# Editing a minibinder against an Acinetobacter cupin domain protein

The target is a cupin domain protein from Acinetobacter: MTTENFDGNTVFDKGITSEEFAVFFTGTSYRSDLSTDPVEISNITFSPSARTKWHYHHTAEILLITGGTGWHQEDGQPAQRIQAGDVINVKAGTKHWHGASKDNWLSHIAITVPGENTATDIFDDVSDEEYNQLA

The starting binder: MSRDERLDVLAEEAAELVEGMSDEELDELLEAIMEISQDARQLYKMKDFIKTLPPDKKRKFMKIIGIVIVYALKQALKR

This is the structural model for those sequences.
Amino acid sequence: MTTENFDGNTVFDKGITSEEFAVFFTGTSYRSDLSTDPVEISNITFSPSARTKWHYHHTAEILLITGGTGWHQEDGQPAQRIQAGDVINVKAGTKHWHGASKDNWLSHIAITVPGENTATDIFDDVSDEEYNQLA
Amino acid sequence: MSRDERLDVLAEEAAELVEGMSDEELDELLEAIMEISQDARQLYKMKDFIKTLPPDKKRKFMKIIGIVIVYALKQALKR
């Protein structure tokens, strides 16, 4: 098996990126839709330093980290390091971001709890300056 | 609780649910079970990864999987 420095677990296909998907991120990230009905389940993979913008969902979101290392930060809280084996439960309406560490990629399943409004509200980028202050 | 005890609980819950259903409700239940199979199949692919986890993390992953299956069934039954 040939991988270029991708040391993470490949439980699910990395998937693809698109211009529509990329607008939510800094750096390169990939999505593979695993199931869309009745519960939306996708796999998201971040290249090193790639990360979401600050955002929130109107329903809860559950992240199952299956590979690599990264960061998760909720508004008003310090960033938390995350790694394969972690479960992150993000309550509805919680402004947050997450992404890969600078030295590794991150892969996780995203599970969207069903509800009337599954839209995502997007805010500012997580700047390189903010991101690089993380240990 | 042992695996057999957990399966007995699930079987009893399923029996109670079915016992009170009309024919129409039973048809809807069968359709819902078929609809959630995609979620279940994708989650099952994590089986080998989950086996590598420490016991506390393994239980947490499995709890979330169970919760997702219940949510999927409830969502399918509301349709």
């Amino acid at each position: 098996m040939t991988t270029e420095n991708f040391d993470g677990n490949t439980v699910f296909d990395k998937g693809i990126t698109s211009e529509e998907f990329a607008v939510f991120f800094t750096g390169t990230s990939y999505r593979s839709d695993l199931s869309t009905d009745p519960v939306e389940i996708s796999n998201i993979t971040f290249s090193p330093s790639a990360r979401t913008k600050w955002h929130y969902h109107h329903t809860a979101e559950i992240l199952l980290i299956t590979g690599g290392t990264g960061w998760h930060q909720e508004d008003g809280q310090p960033a938390q390091r995350i790694q394969a084996g972690d479960v992150i439960n993000v309550k509805a309406g919680t402004k947050h971001w997450h992404g890969a560490s600078k030295d590794n990629w991150l892969s996780h399943i995203a599970i969207t709890v069903p509800g009337e409004n599954t839209a995502t509200d997007i805010f500012d980028d997580v700047s390189d300056e903010e991101y690089n202050q993380l240990a | 609780m042992s695996r057999d005890e957990r399966l007995d609980v699930l079987a009893e819950e399923a029996a109670e649910l079915v016992e009170g259903m009309s024919d129409e409700e039973l048809d809807e239940l069968l359709e819902a079970i078929m609809e959630i199979s995609q979620d279940a199949r994708q989650l099952y692919k994590m089986k080998d990864f989950i086996k590598t986890l420490p016991p506390d993390k393994k239980r947490k992953f499995m709890k979330i999987i169970g919760i997702v299956i219940v949510y999927a069934l409830k969502q399918a039954l509301k349709r």

All structures and binding effects here are computed predictions rather than laboratory measurements.

## The target's Asp37 loop and nearby strands

Trial 1 gives the binder serine in place of Asp39 and glutamate in place of Gln75. Predicted effect on affinity: beneficial. Ser39, on helix 3, keeps the hydrogen bond to the target's Ser35 but gives up aspartate's contacts with Val39 and Ile41. Glu75, on helix 4, lies against the target's Pro38 and Pro114 as glutamine did. The contacts don't explain the gain, though removing a negative charge near the target's Asp37 may help. This design becomes the parent, the best so far and the base for further edits.

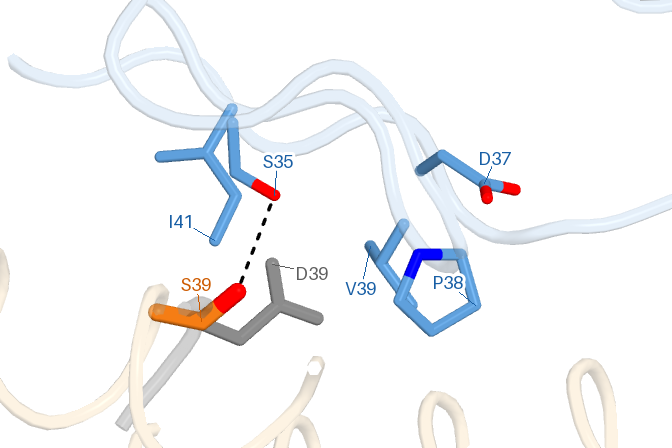
Serine in place of Asp39, with the old side chain gray, the new one orange, and target residues including Ser35, Asp37 and Val39 blue. Dashes in these pictures mark polar contacts in a single prediction; a bond that most other predictions lack is treated as absent in the text.

Trial 2 tries histidine in place of Glu35, glycine in place of Gln42 and valine in place of Ile64. Here's the deal: it is predicted to bind worse. His35, on helix 2, turns a repulsion with the target's Asp37 into a hydrogen bond. However, Gly42 has no side chain to rest on the target's Leu34, and Val64 no longer reaches its Val87. Glycine also tends to destabilize helices, making it a plausible culprit. The parent stays.

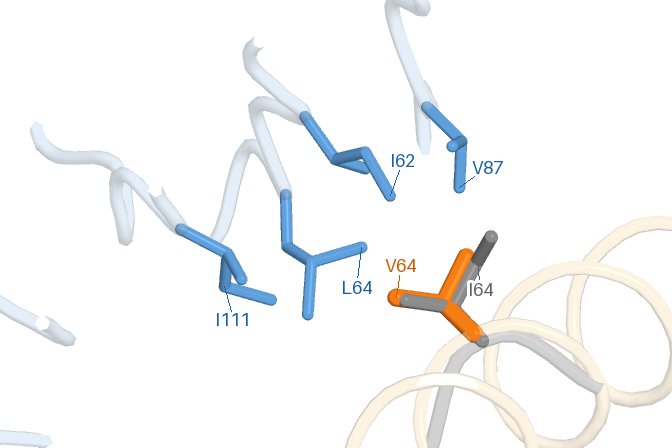
Valine in place of Ile64, near the target's Ile62, Leu64 and Val87.

Trial 3 models lysine in place of Met46 and histidine in place of Tyr71, and the pair appears to impair binding severely. In the parent, Met46 sits against the target's Val11, Phe12 and Ile109, and Tyr71 against its Val113 and Pro114. The variant has no reliable bound arrangement to inspect. Putting a charge on such an oily patch is probably costly, but histidine may contribute too. Neither edit is kept.

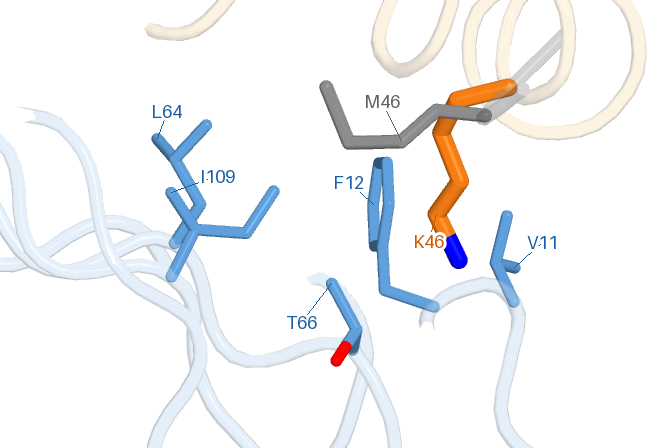
Lysine in place of Met46, with the target's Val11, Phe12 and Ile109.

Swapped into the parent in trial 4, isoleucine in place of Gln42 and leucine in place of Ala76 weaken predicted binding. Ile42 keeps the target's Leu34 and adds Phe12. Leu76 meets the target's Pro38 as alanine did, while the binder's Ala72 loses touch with that proline. The contacts offer no clear cause, and both edits are dropped.

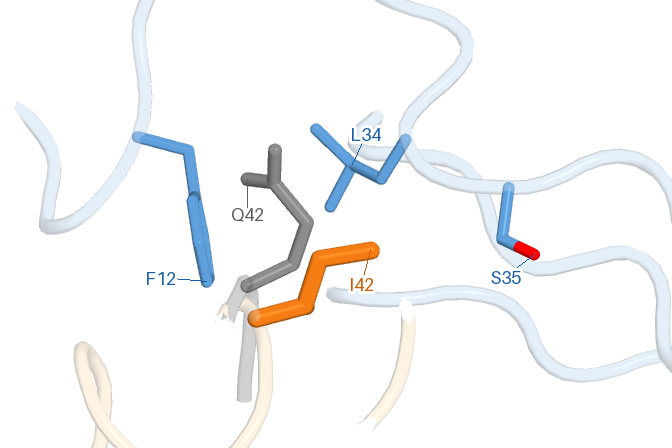
Isoleucine in place of Gln42, beside the target's Phe12 and Leu34.

Trial 5 uses tyrosine in place of Phe49 and leucine in place of Lys57. Expected effect on affinity: strongly detrimental. The parent's Phe49 rests on the target's Val11, Thr66 and Ala84, while Lys57 forms a salt bridge with its Asp86. The variant can't be placed on the target with confidence. Leucine cannot make that bridge, and tyrosine's hydroxyl may be awkward to accommodate, so either could be responsible. The parent stands.

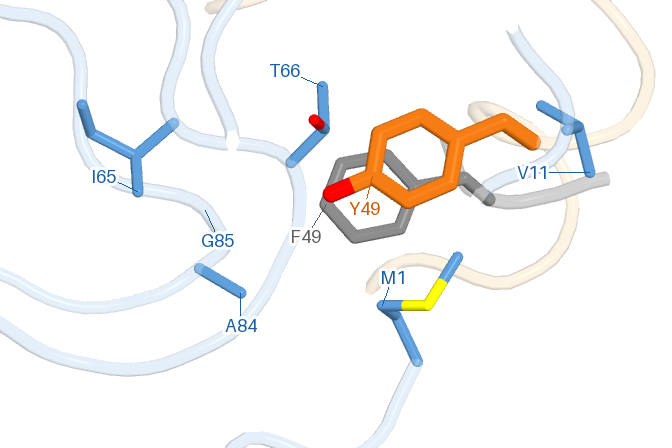
Tyrosine in place of Phe49, with the target's Val11, Thr66 and Ala84.

## Helix 4 along the target's strands and loops

Trial 6 combines proline in place of Gln38, tryptophan in place of Phe61 and isoleucine in place of Ala72. This variant is predicted to bind much better. Trp61 retains phenylalanine's contacts with the target's Leu64, Gly85 and Val87, extends to Ile109, and hydrogen-bonds to the Gly85 backbone. Its larger ring carries an NH donor, which suits a nonpolar surface with a backbone carbonyl available. Ile72 adds the target's Val39 to its contact with the target's Pro38.

The binder's new Pro38 leans on the target's Asp37, where glutamine had no lasting contact. Next door, the binder's Ser39 gains hydrogen bonds to the backbone of the target's Asp37 and Val39, and the repulsion involving the binder's Glu35 disappears. Proline may help seat the start of helix 3, but no edit can claim the credit alone. All three carry forward.

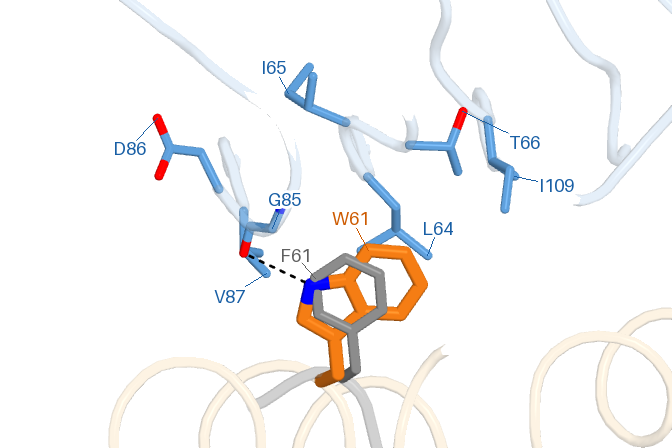
Tryptophan in place of Phe61, among the target's Leu64, Gly85, Val87 and Ile109.

What is modeled in trial 7 is threonine in place of Ile64 with alanine in place of Lys74, and it appears to enhance binding. Thr64 stays on the target's Ile62 and Leu64 but lets go of Val87, while the binder's Trp61 picks up Thr66. Position 74 has no persistent target contact either way. The gain has no obvious explanation, though it suggests that losing Val87 need not have been the trouble in trial 2. This is the new parent.

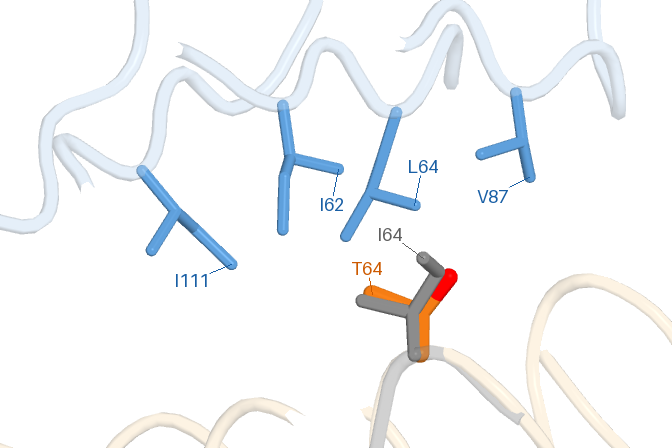
Threonine in place of Ile64, near the target's Ile62, Leu64 and Val87.

In trial 8, alanine in place of Ile72 and methionine in place of Glu75 sharply reduce the parent's predicted binding. Ala72 still touches the target's Pro38 but falls short of Val39, which the binder's Val68 now contacts. Met75 meets the same prolines as glutamate, and the binder's Trp61 loses Thr66. Poorer filling against the loop is a reasonable guess, though the lost charge could also matter. Both edits are discarded.

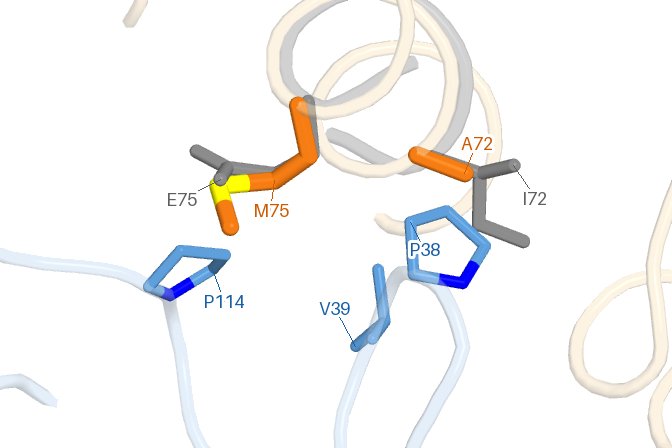
Methionine in place of Glu75 and alanine in place of Ile72, by the target's Pro38, Val39 and Pro114.

## Helix 3 and the patch around the target's Phe12

Trial 9 brings tyrosine in place of Lys45, phenylalanine in place of Met46 and histidine in place of Lys57. Computed effect on affinity: detrimental. Tyr45 only grazes the target's Phe12, which lysine lay against, and Phe46 loses the target's Leu64. His57 trades the Asp86 salt bridge for a hydrogen bond and drops lysine's bond to the target's Ala84 backbone. The binder's Gln42 also loses its hydrogen bond to Leu34, and Trp61 its contact with Ile109. The cost may be spread across these sites, and the parent stays.

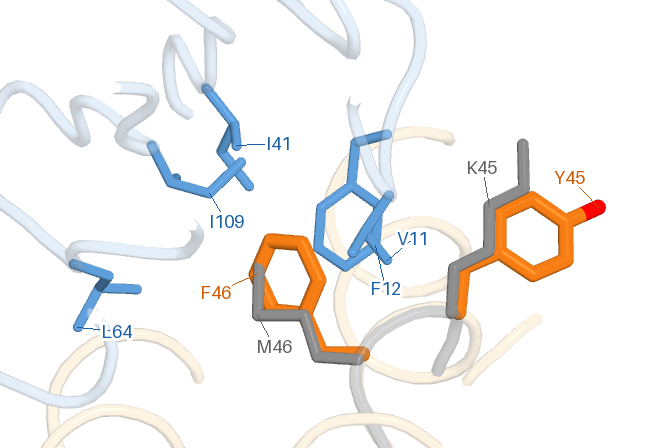
Phenylalanine in place of Met46 and tyrosine in place of Lys45, near the target's Phe12, Leu64 and Ile109.

Trial 10 has tryptophan in place of Gln42 and tyrosine in place of Lys60. The prediction here is much worse binding. Trp42 adds the target's Phe12 and Ile109, and Tyr60 keeps Val87 while hydrogen-bonding to Asn89. But glutamine's bond to the target's Leu34 backbone goes, the binder's Ser39 loses its bonds to Ser35, and the binder's Pro38 leaves Asp37. The bulky ring may push the start of helix 3 off its polar anchors. Neither edit is kept.

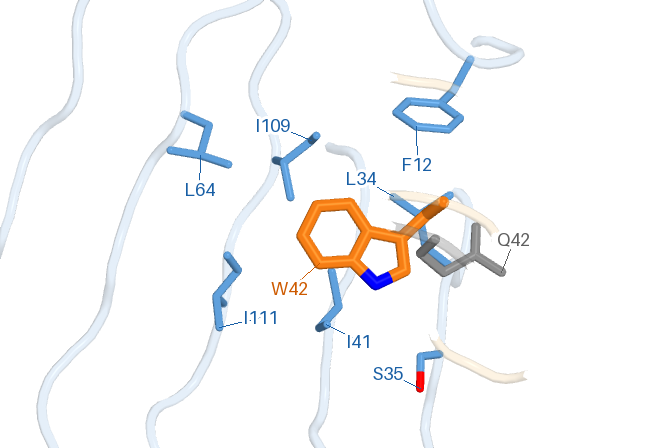
Tryptophan in place of Gln42, with the target's Phe12, Leu34, Ser35 and Ile109.

Trial 11 models phenylalanine in place of Met46 and leucine in place of Tyr71, which appears to impair binding. Both keep their partners: the target's Phe12, Leu64 and Ile109 for Phe46, and its Val113 and Pro114 for Leu71. The binder's Trp61, however, loses Ile109. A rigid ring may fit this shared patch less well than flexible methionine, or leucine may cover less surface than tyrosine. The parent is unchanged.

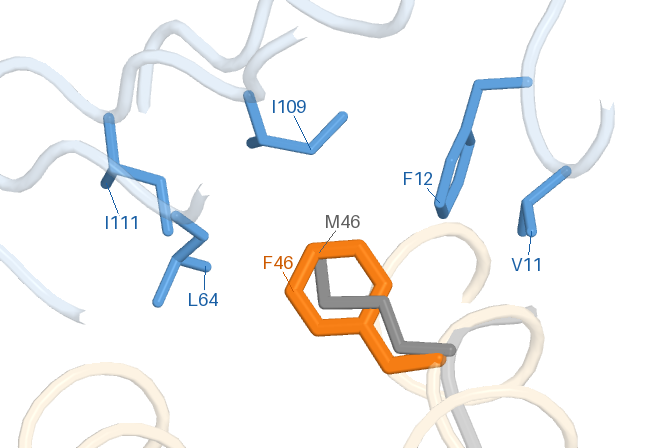
Phenylalanine in place of Met46, against the target's Phe12, Leu64 and Ile109.

Introduced in trial 12, tryptophan in place of Lys45 and methionine in place of Ile72 lower predicted affinity. Trp45 still lies on the target's Phe12, and Met72 on its Pro38 and Val39, so the contacts don't account for the result. Lysine's charge or isoleucine's compact, branched shape may matter. The edits are set aside.

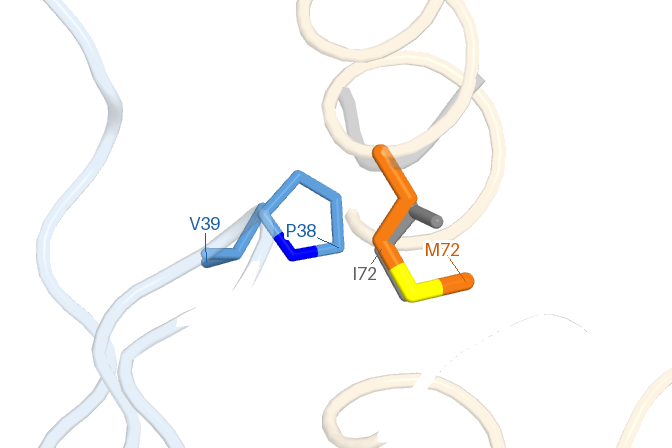
Methionine in place of Ile72, next to the target's Pro38 and Val39.

Trial 13 takes leucine in place of Met46, isoleucine in place of Thr64 and tryptophan in place of Arg79. Predicted effect on affinity: detrimental. Leu46 misses the target's Leu64, and Trp79, at the binder's tail, gives up the salt bridge to Asp37. Ile64 regains the target's Val87 just as the binder's Lys60 loses it, and Trp61 exchanges Ile109 for Ile65. Leucine's shorter reach may hurt, but nothing isolates it. The parent holds.

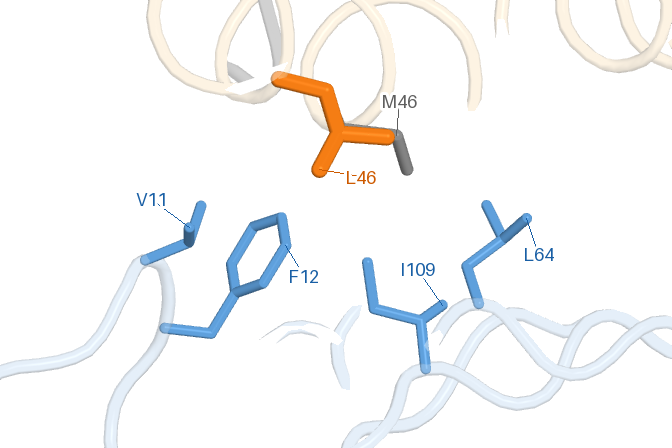
Leucine in place of Met46, with the target's Phe12, Leu64 and Ile109.

## The target's Gly85 patch and the interface rim

Trial 14 tries threonine in place of Pro38 and isoleucine in place of Trp61. Here's the deal with this pair: predicted binding is far worse. Ile61 keeps only the target's Gly85 and Val87, losing Leu64, Thr66, Ile109 and the backbone hydrogen bond. Thr38 makes no stable contact, the binder's Ser39 loses its bonds to the target's Asp37 backbone, and the repulsion between the binder's Glu35 and Asp37 returns. This largely mirrors trial 6, suggesting that proline, tryptophan or both matter greatly. Both remain in the parent.

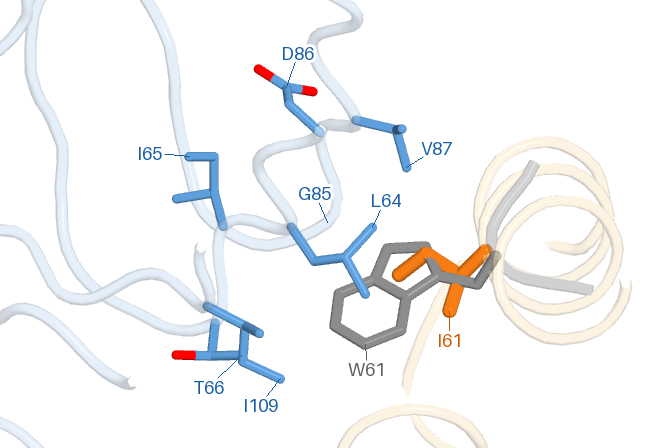
Isoleucine in place of Trp61, with the target's Leu64, Thr66, Gly85, Val87 and Ile109.

Trial 15 models leucine in place of Phe49 and asparagine in place of Arg79, and binding appears essentially unaffected. Phenylalanine covered the target's Asn9, Val11 and Thr66, whereas leucine merely brushes Thr66, and the binder's Lys45 now reaches Val11. Asn79 forms no salt bridge with the target's Asp37, and the binder's Met46 and Trp61 both lose Ile109. Apparently neither the ring at 49 nor the tail's bridge is essential. With no gain, the parent stays.

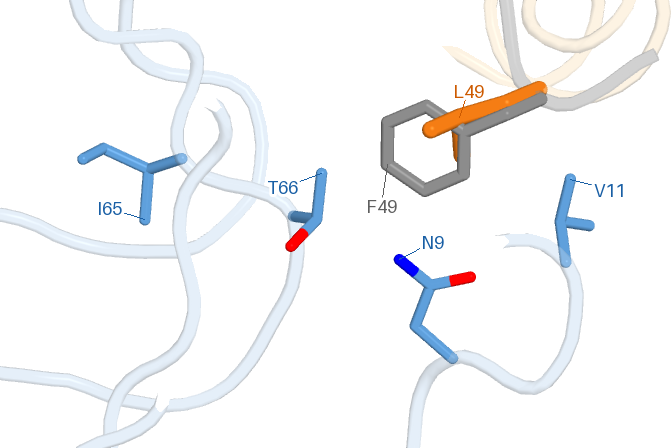
Leucine in place of Phe49, near the target's Asn9, Val11 and Thr66.

Swapped in for trial 16, glutamate in place of Lys57 and valine in place of Ala76 impair predicted binding. Glu57 still touches the target's Gly85, but loses the Ala84 hydrogen bond and sets a negative charge beside Asp86. Val76, like alanine, hardly reaches the target's Pro38. Turning attraction into repulsion is the likelier cause, and neither edit carries forward.

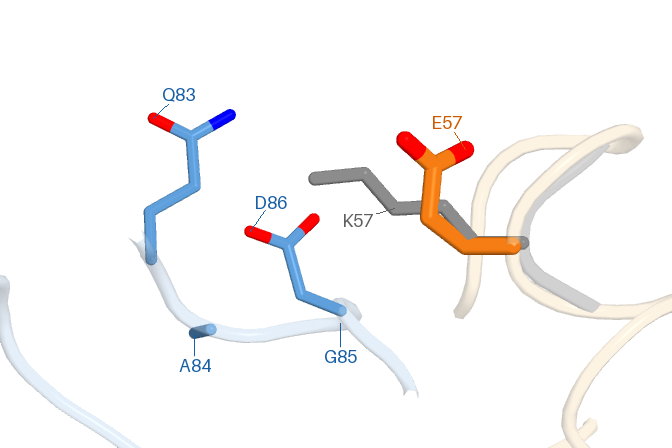
Glutamate in place of Lys57, beside the target's Ala84, Gly85 and Asp86.

Trial 17 pairs phenylalanine in place of Met46 with leucine in place of Lys57. Expected effect on affinity: strongly detrimental. Phe46 loses the target's Leu64, and Leu57 keeps Gly85 but can bond to neither Ala84 nor Asp86. The binder's Gln42 loses its hydrogen bond to Leu34, and Lys45 comes off Phe12. Both positions lose contacts much as in trial 9, suggesting that the original side chains fit better. The parent is retained.

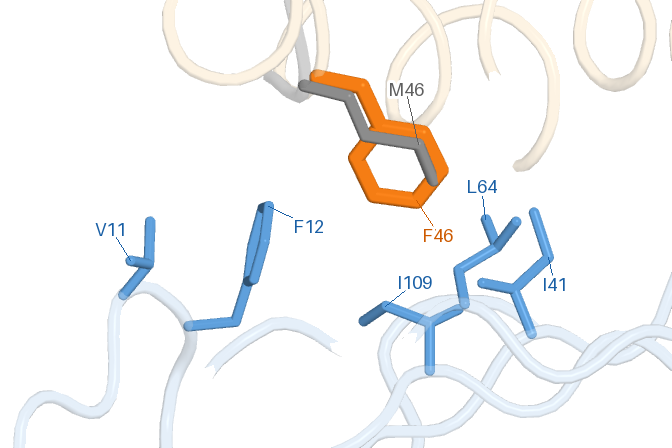
Phenylalanine in place of Met46, near the target's Phe12, Leu64 and Ile109.

Trial 18 has glutamate in place of Ser39, isoleucine in place of Tyr71 and methionine in place of Glu75. This variant is predicted to bind much worse. Glu39 still bonds to the target's Ser35 and Val39 and adds Ile41, but the bonds to the Asp37 backbone vanish, along with the contact made by the binder's Pro38. Ile71 loses the target's Val113, while Met75 keeps both prolines. As trial 1 hinted, an acid may suit position 39 poorly, though Met75 also features in the large drop of trial 8. All three are dropped.

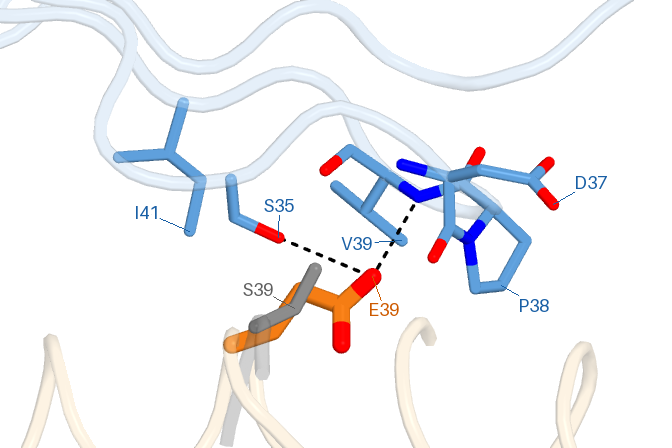
Glutamate in place of Ser39, with the target's Ser35, Asp37, Val39 and Ile41.

Trial 19 models phenylalanine in place of Leu53 and glutamate in place of Arg79, and it appears to weaken binding. Phe53, in the loop between helices 3 and 4, sits more fully on the target's Gly85. Glu79 loses the bridge to the target's Asp37, and the binder's Met46 loses Ile109. Trial 15 tolerated similar losses, so the added negative charge or the bulkier loop residue may be responsible. The parent stays.

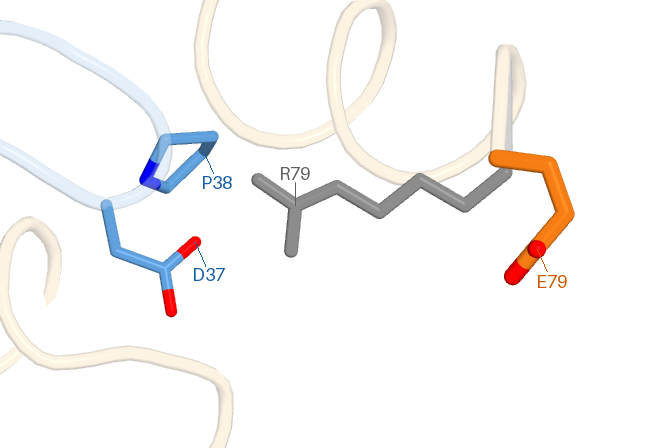
Glutamate in place of Arg79, near the target's Asp37 and Pro38.

## What the target wants from a binder

The best design comes from trial 7 and is predicted to bind far better than the start, with a confidently modeled interface. It carries Pro38, Ser39, Trp61, Thr64, Ile72, Ala74 and Glu75.

Its sequence: MSRDERLDVLAEEAAELVEGMSDEELDELLEAIMEISPSARQLYKMKDFIKTLPPDKKRKWMKTIGIVIVYILAEALKR

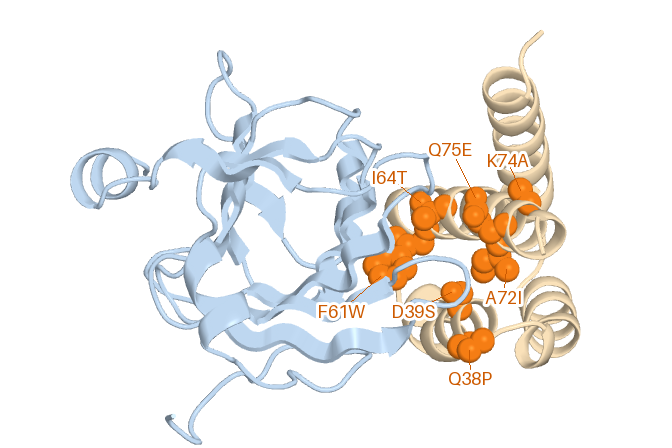
The whole final complex, with the target pale blue, the binder pale orange, and side chains that differ from the start as orange spheres.

Since the edits always come in groups, preferences at single positions are inferences. On the target's nonpolar patch around Phe12, Leu64, Val87 and Ile109, the predictions favor a flexible methionine at binder position 46 and a tryptophan at 61 that also bonds to the Gly85 backbone. Nearby, they favor lysine at 57 to pair with the target's Asp86, while a modest threonine suffices at 64.

Along the target's stretch from Leu34 to Val39, they favor proline at binder position 38, a small hydrogen-bonding serine at 39 and glutamine at 42. Helix 4 does best with Tyr71, Ile72 and Glu75 against the target loops bearing Pro38 and Pro114. The binder's Phe49 and Arg79 look more negotiable.

The predictions argue against acids at binder positions 39 and 57, charge or rigid bulk at 46, and shrinking 61 or 72. They also discourage trading the hydrogen bonds of Gln42 or Lys57 for hydrophobic bulk, even when the larger side chain touches more of the target.